Designing a minibinder against a DUF35 protein

The target is a DUF35 domain-containing protein from Actinomycetota. Its site combines an exposed strand edge, a hydrophobic patch and the surrounding loops.

Target sequence: MTGPASHPPWCDLSRCGVAPDRPTGTHCSRLVVLGPYPPSTVVAEVSVAQGPPVPGYPWSGRPFVAVALGDGEGEDELCLTPLPVAMASGLGRVLIGFAREVEQ

Starting binder, 73 residues: SPFLLAERHEVGGRTYLATLDPSGIFRARLLTAAEVRDPSVVRRAAPRVVPVSADTRALLRDDSRTLLEAHLR

In silico complex, binder last:
Amino acid sequence: MTGPASHPPWCDLSRCGVAPDRPTGTHCSRLVVLGPYPPSTVVAEVSVAQGPPVPGYPWSGRPFVAVALGDGEGEDELCLTPLPVAMASGLGRVLIGFAREVEQ
Amino acid sequence: SPFLLAERHEVGGRTYLATLDPSGIFRARLLTAAEVRDPSVVRRAAPRVVPVSADTRALLRDDSRTLLEAHLR
């Protein structure tokens, strides 16, 4: 079922930049926040985004996984790195594999 | 390389300097009160920005605002 503004199935309507009164914009998923896990202060923030076609932008119209890793204690700066979907998938598998190796 | 976008965004009573580089890496930095009042802060942080049409700039601005808001909440 689609209305005037169609959303991908992963879109979080409360965070999305696309609405009936703004039919062009950037779709955004819910945000997953991991951490911190003491004694580490690192927090990982992960979501999916997809903007409209934009000339000269490498992610024009393409969904990507956005990852920010940072110090969760009062950081003044956000740095979001876009990952192609295939890289996000591969990275997830590698992260799980290494975590399992350490737990052995 | 020049930025694709360098602009201010006001979210939740705070002002951020947001930049988007040619590879799509998005950065946002909280401005101090003095920096908010400084009309040249964006130019100093990003002296070169790719000239694009007004429509393209509006799309990039909306995209960057959405990314910022999604990671502030």

The binder's third strand pairs with the backbone of target Asp76, Leu78 and Leu80, while its third helix lies against target Thr26, Val54 and Tyr57. All structures and outcomes here come from computational prediction, not measurement. Each variant is made from and compared with the parent, the best design so far. Mutated residues always belong to the binder.

What comes of Thr56 to Ser and Asp62 to Gln, when the threonine grazes target Val54 and Pro55 and the aspartate has no lasting partner? Predicted affinity rises, and this variant becomes the parent. Gln62 hydrogen-bonds to the backbone of target Thr24, a plausible source of the gain, though neither mutation is tested alone.

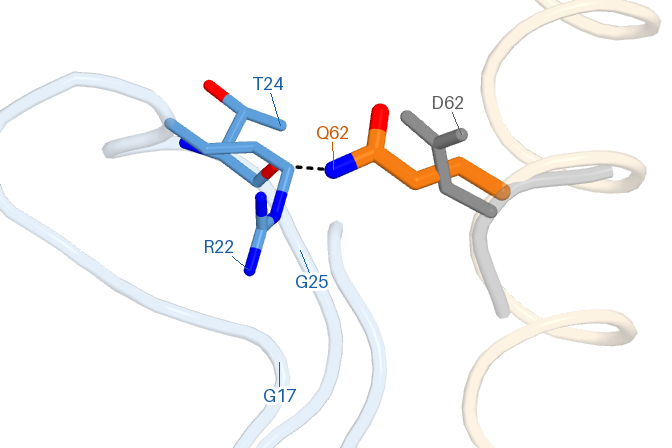
Asp62 to Gln near target Arg22 and Thr24, with the old side chain gray, the new one orange and target residues blue. These views use one predicted model apiece and draw its polar contacts as dashes; the text goes by what most predictions agree on, which may be fewer bonds.

How about Leu30 to Arg and Thr66 to Asp, replacing residues that rest on target Asp76 and Thr26, respectively? The pair is predicted to strengthen binding and is carried forward. Arg30 forms a salt bridge with target Asp76, while Asp66 forms one with target Arg22 and hydrogen-bonds to the backbone of Thr26. These polar contacts seem to outweigh the loss of binder Gln62's hydrogen bond.

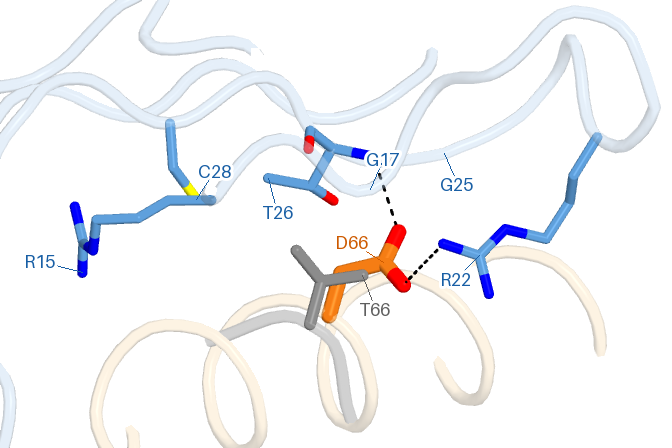
Thr66 to Asp beside target Gly17, Arg22 and Thr26.

What if Phe26 to Met alters the contact with target Leu78 and Leu80, while Arg30 to Leu replaces the partner of target Asp76? Predicted affinity holds level, and the parent stays. Met26 touches only Leu80, and Leu30 keeps the backbone bond without the salt bridge. That bridge looks dispensable, hinting that binder Asp66 supplies the earlier gain.

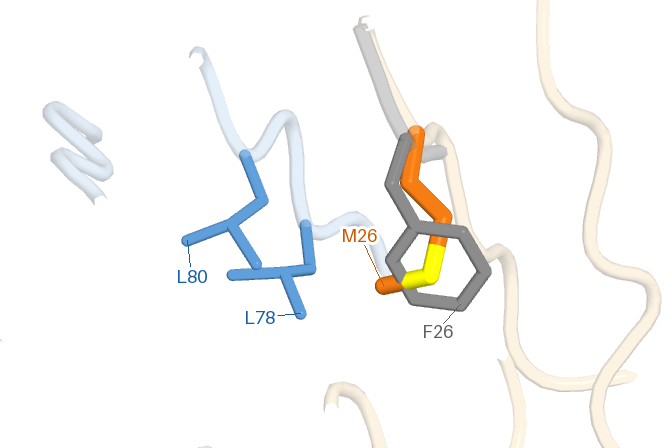
Phe26 to Met beside target Leu78 and Leu80.

How do Leu20 to Phe and His71 to Glu fare, given that the leucine touches target Tyr57 and the histidine contacts target Ser47, Leu78 and Leu80? The modelled interaction gets much weaker. Phe20 still meets Tyr57, and Glu71 pairs with target Arg15 but sits close to target Glu45. Charge repulsion may be responsible, although the bulkier Phe20 could contribute.

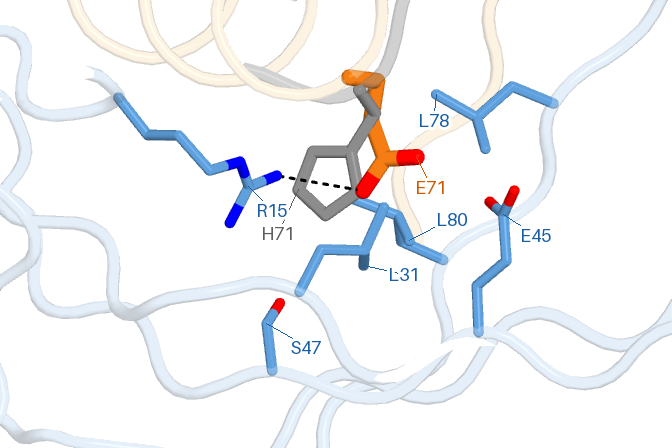
His71 to Glu among target Arg15, Glu45, Ser47 and Leu78.

What does His71 to Arg do alone, replacing the ring that hydrogen-bonds to target Ser47? It is predicted to be harmless, but is not adopted. Arg71 forms a salt bridge with target Glu45 and bonds to the backbone of Gly74, perhaps offsetting the lost contacts with Ser47 and Leu80.

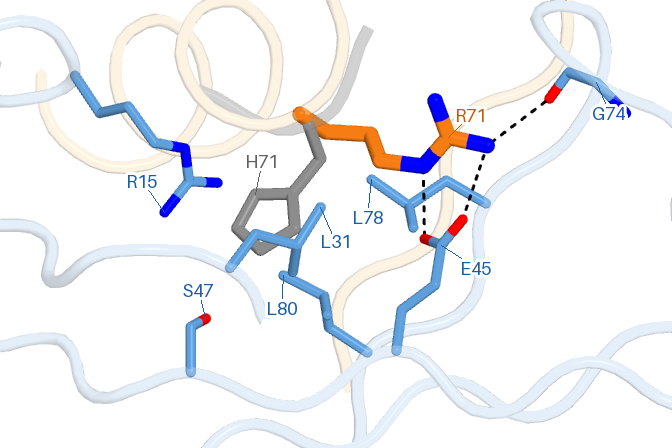
His71 to Arg among target Glu45, Ser47, Gly74 and Leu78.

And Phe26 to Met by itself, where the ring lies on target Leu78 and Leu80? The modelled interaction is about as strong as before, so the parent remains. Methionine keeps the backbone bond and packing with Leu80, while binder Leu67 gains contacts with target Thr26 and Phe64. An aromatic ring appears optional here.

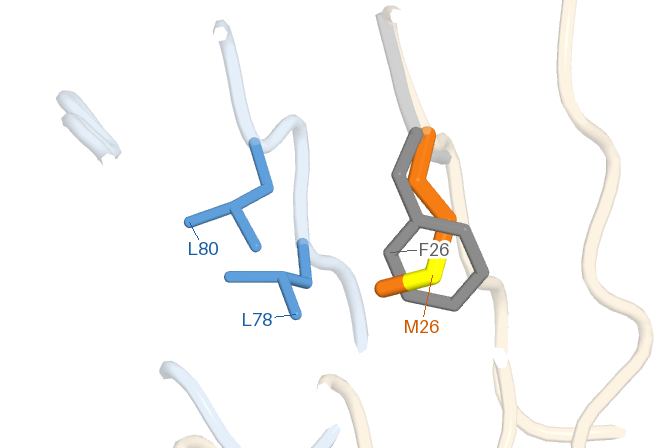
Phe26 to Met with target Leu78 and Leu80.

What follows from Ala28 to Trp and Leu59 to Ile, where alanine pairs with the backbone of target Leu78 and leucine touches target Pro52 and Val54? Predicted affinity falls. Ile59 keeps both contacts, while Trp28 takes over target Leu78 and Leu80 from binder Phe26. Either that exchange or the beta-branched isoleucine, less suited to a helix, could be the cost.

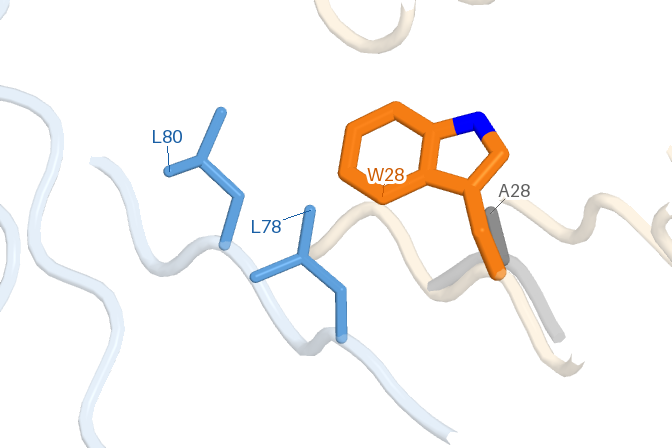
Ala28 to Trp beside target Leu78 and Leu80.

Does Ile25 to Val matter, at a residue that just brushes target Cys79, Leu80 and Pro82? Predicted binding is essentially unchanged, and the parent stands. Valine makes the same glancing contacts, so the missing carbon probably contributes little.

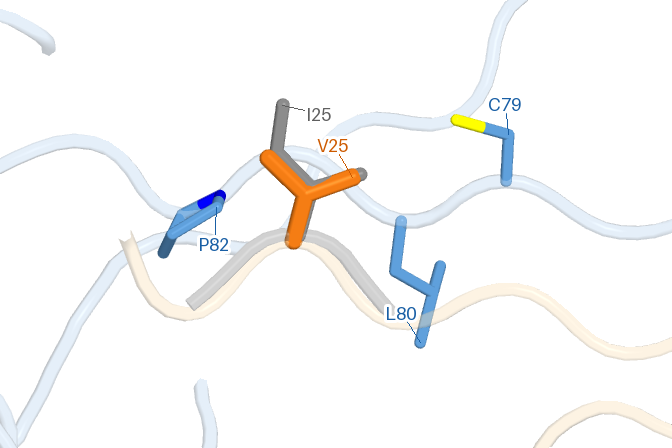
Ile25 to Val near target Cys79, Leu80 and Pro82.

What about Pro22 to Met, in a loop skimming target Pro58, with Ala28 to Tyr, opposite target Leu78? Together they are predicted to be harmless, though neither is kept. Met22 stays peripheral. Tyr28 lies against target Glu77 and Leu78, but binder Phe26 loses Leu78 and binder His71 loses its bond to target Ser47, so gains and losses may cancel.

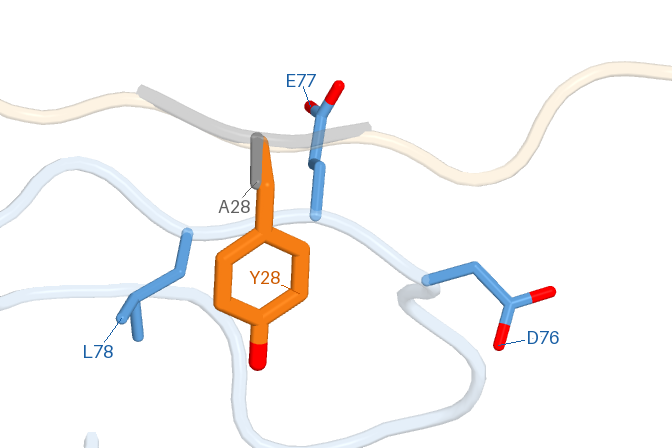
Ala28 to Tyr beside target Asp76, Glu77 and Leu78.

How does the binder take Tyr16 to Asn and Ile25 to Tyr, when Tyr16 bonds to the backbone of target Glu75 and Ile25 lightly touches target Cys79, Leu80 and Pro82? Predicted affinity falls sharply. The binder can no longer be placed reliably, so a lost hydrogen bond and crowding at position 25 are only guesses at the cause.

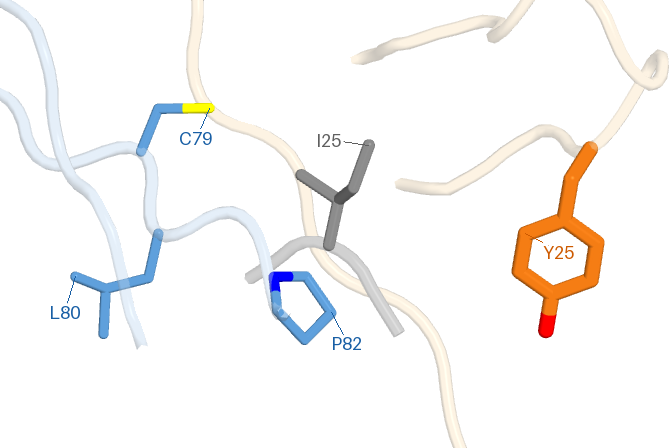
Ile25 to Tyr, laid onto the parent's pose, near target Cys79, Leu80 and Pro82.

What happens with Leu20 to Trp, against target Tyr57, and Ala28 to His, at the backbone pairing with target Leu78? They are predicted to weaken binding greatly. Both contacts survive, but binder Ser23 loses its bond to target Trp59, and binder Phe26 no longer lies on target Leu78 and Leu80. The larger side chains may be displacing their neighbours.

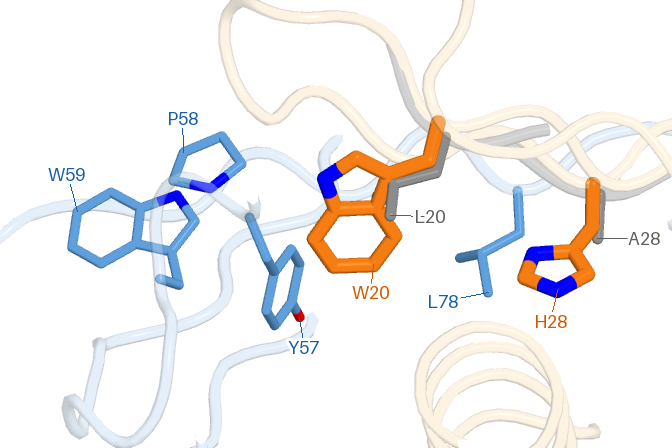
Ala28 to His and Leu20 to Trp with target Tyr57, Trp59 and Leu78.

Where do Arg14 to Pro and Leu68 to Asp lead, replacing a salt bridge to target Glu75 and a faint contact with target Leu78? The combination is predicted to be very harmful, and no dependable binding arrangement emerges. Proline could disrupt the binder's second strand, or aspartate could be costly near a hydrophobic surface.

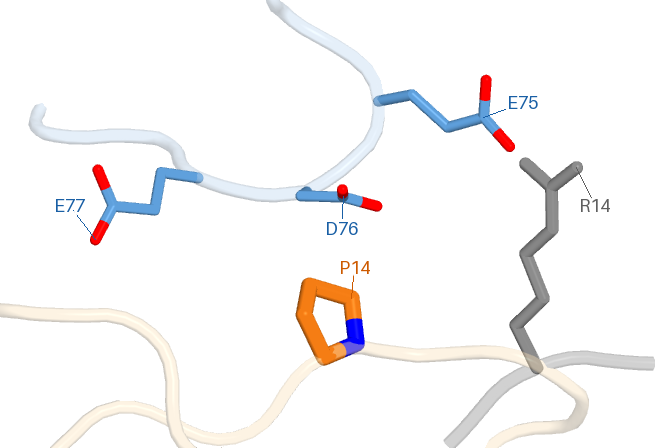
Arg14 to Pro, laid onto the parent's pose, near target Glu75, Asp76 and Glu77.

What is the effect of Ser23 to Ala and Arg30 to Ala, at residues bonded to target Trp59 and Asp76, respectively? The modelled interaction becomes far weaker. Neither alanine holds a consistent contact, even through its backbone, which suggests that the binder shifts. Since leucine is tolerated at position 30, lost charge alone is an unlikely explanation.

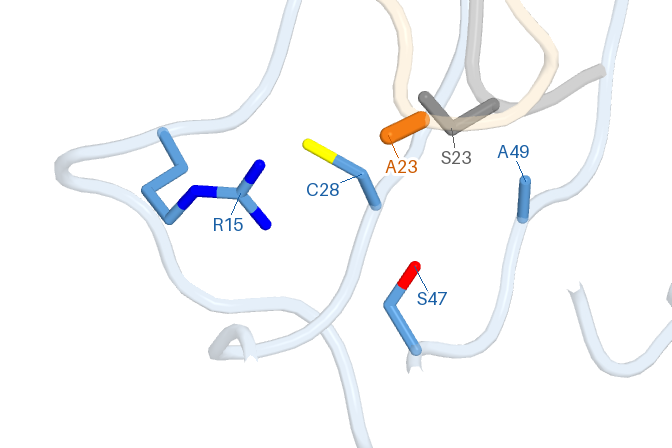
Ser23 to Ala, with the parent laid onto the new pose, near target Arg15, Cys28, Ser47 and Ala49.

What if Arg14 to Asn, at the salt bridge to target Glu75, accompanies Ala28 to Trp, opposite target Leu78? Predicted affinity hardly moves, and the parent is retained. Asn14 loses touch with the target, and Trp28 again takes target Leu78 and Leu80 from binder Phe26. This bridge also seems expendable, and the earlier decline with Trp28 may depend on binder Ile59.

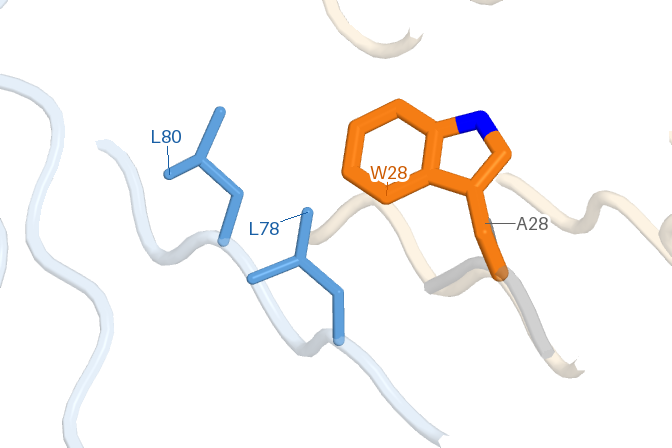
Ala28 to Trp with target Leu78 and Leu80.

How do Ser23 to Glu and Gln62 to Asp perform, where serine's backbone bonds to target Trp59 and glutamine leans on target Arg22? Binding is predicted to weaken severely, leaving the binder's placement too uncertain for contacts to explain it. The starting design accommodates Asp62, so suspicion falls more on replacing the loop serine.

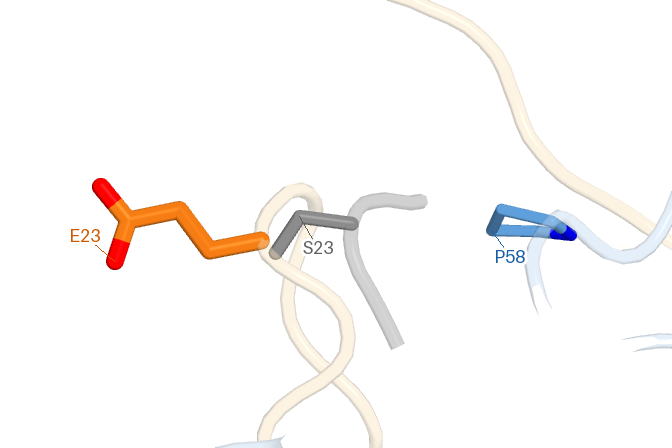
Ser23 to Glu, laid onto the parent's pose, near target Pro58.

What does Asp63 to His do to a helix position that hydrogen-bonds to target Thr26? The mutation is predicted to be helpful and joins the parent. His63 bonds to both Thr26 and target Tyr57, and nestles against them and target Phe64. A polar ring probably suits this mix of hydroxyl groups and aromatic surfaces, even though binder Asp66 loses its salt bridge to target Arg22.

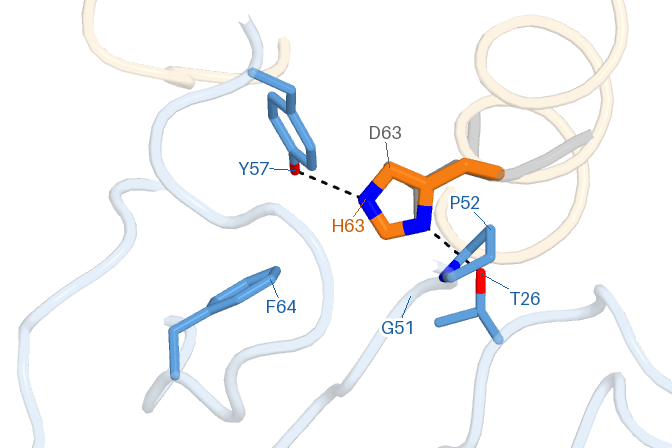
Asp63 to His among target Thr26, Tyr57 and Phe64.

How about Ala70 to Thr, where alanine touches target Cys28 and its backbone bonds to target Arg15? The modelled interaction stays about the same, so alanine remains. Thr70 keeps the backbone bond but loses Cys28, while binder His71 switches its hydrogen bond from target Ser47 to Glu45, apparently an even trade.

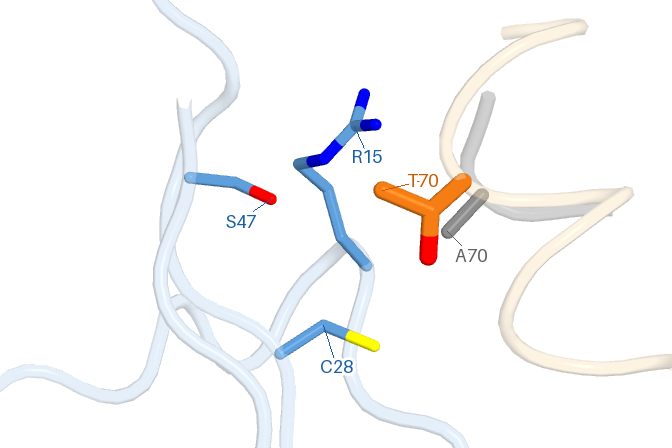
Ala70 to Thr near target Arg15, Cys28 and Ser47.

What results from Ile25 to Val, on the fringe near target Pro82, with Arg27 to Met, against target Cys79? Predicted affinity neither rises nor falls appreciably, and the parent is unchanged. Both residues keep their contacts, suggesting that position 27 offers Cys79 a nonpolar stretch of side chain and needs no charge.

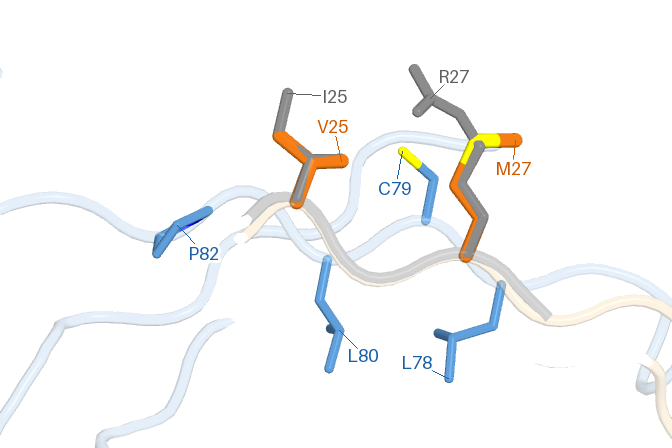
Ile25 to Val and Arg27 to Met beside target Cys79, Leu80 and Pro82.

Do Phe26 to Tyr, on target Leu78 and Leu80, and Arg29 to Glu, on target Glu77, make a difference? They are predicted to be harmless and are left out. Tyr26 preserves the ring's contacts. Glu29 puts a like charge near Glu77, and the contacts do not explain why that costs so little.

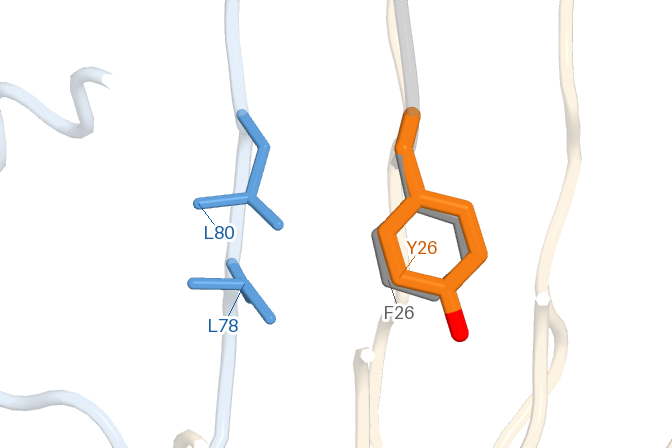
Phe26 to Tyr beside target Leu78 and Leu80.

The best design carries Leu30 to Arg, Thr56 to Ser, Asp62 to Gln, Asp63 to His and Thr66 to Asp. Its interface is modelled with confidence, and its predicted binding is far stronger than the starting binder's.

Final sequence: SPFLLAERHEVGGRTYLATLDPSGIFRARRLTAAEVRDPSVVRRAAPRVVPVSADSRALLRQHSRDLLEAHLR

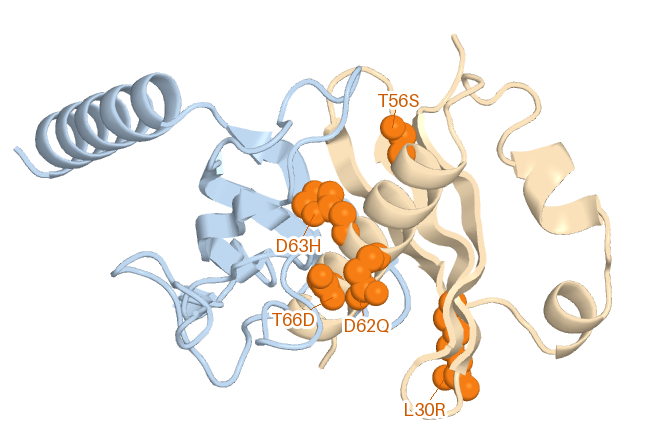
The final complex, with the target pale blue, the binder pale orange and side chains that differ from the start as orange spheres.

The predictions favor a binder strand whose positions 26, 28 and 30 pair with the backbone of target Leu80, Leu78 and Asp76. Binder position 26 accepts Phe, Met or Tyr, and alanine suffices at 28, where large rings tend to displace existing contacts. Along the binder's helix, they favor histidine at 63 for target Thr26, Tyr57 and Phe64, probably aspartate at 66 for Thr26, and leucines at 59 and 60 over target Val54. His or Arg suits binder position 71.

Salt bridges from binder positions 14 and 30 appear optional. The mutations to avoid, all implicated only in pairs, are aromatic bulk at binder position 20 or 25, an acid at 68 or 71, isoleucine at 59, proline at 14, and replacement of Tyr16 or Ser23.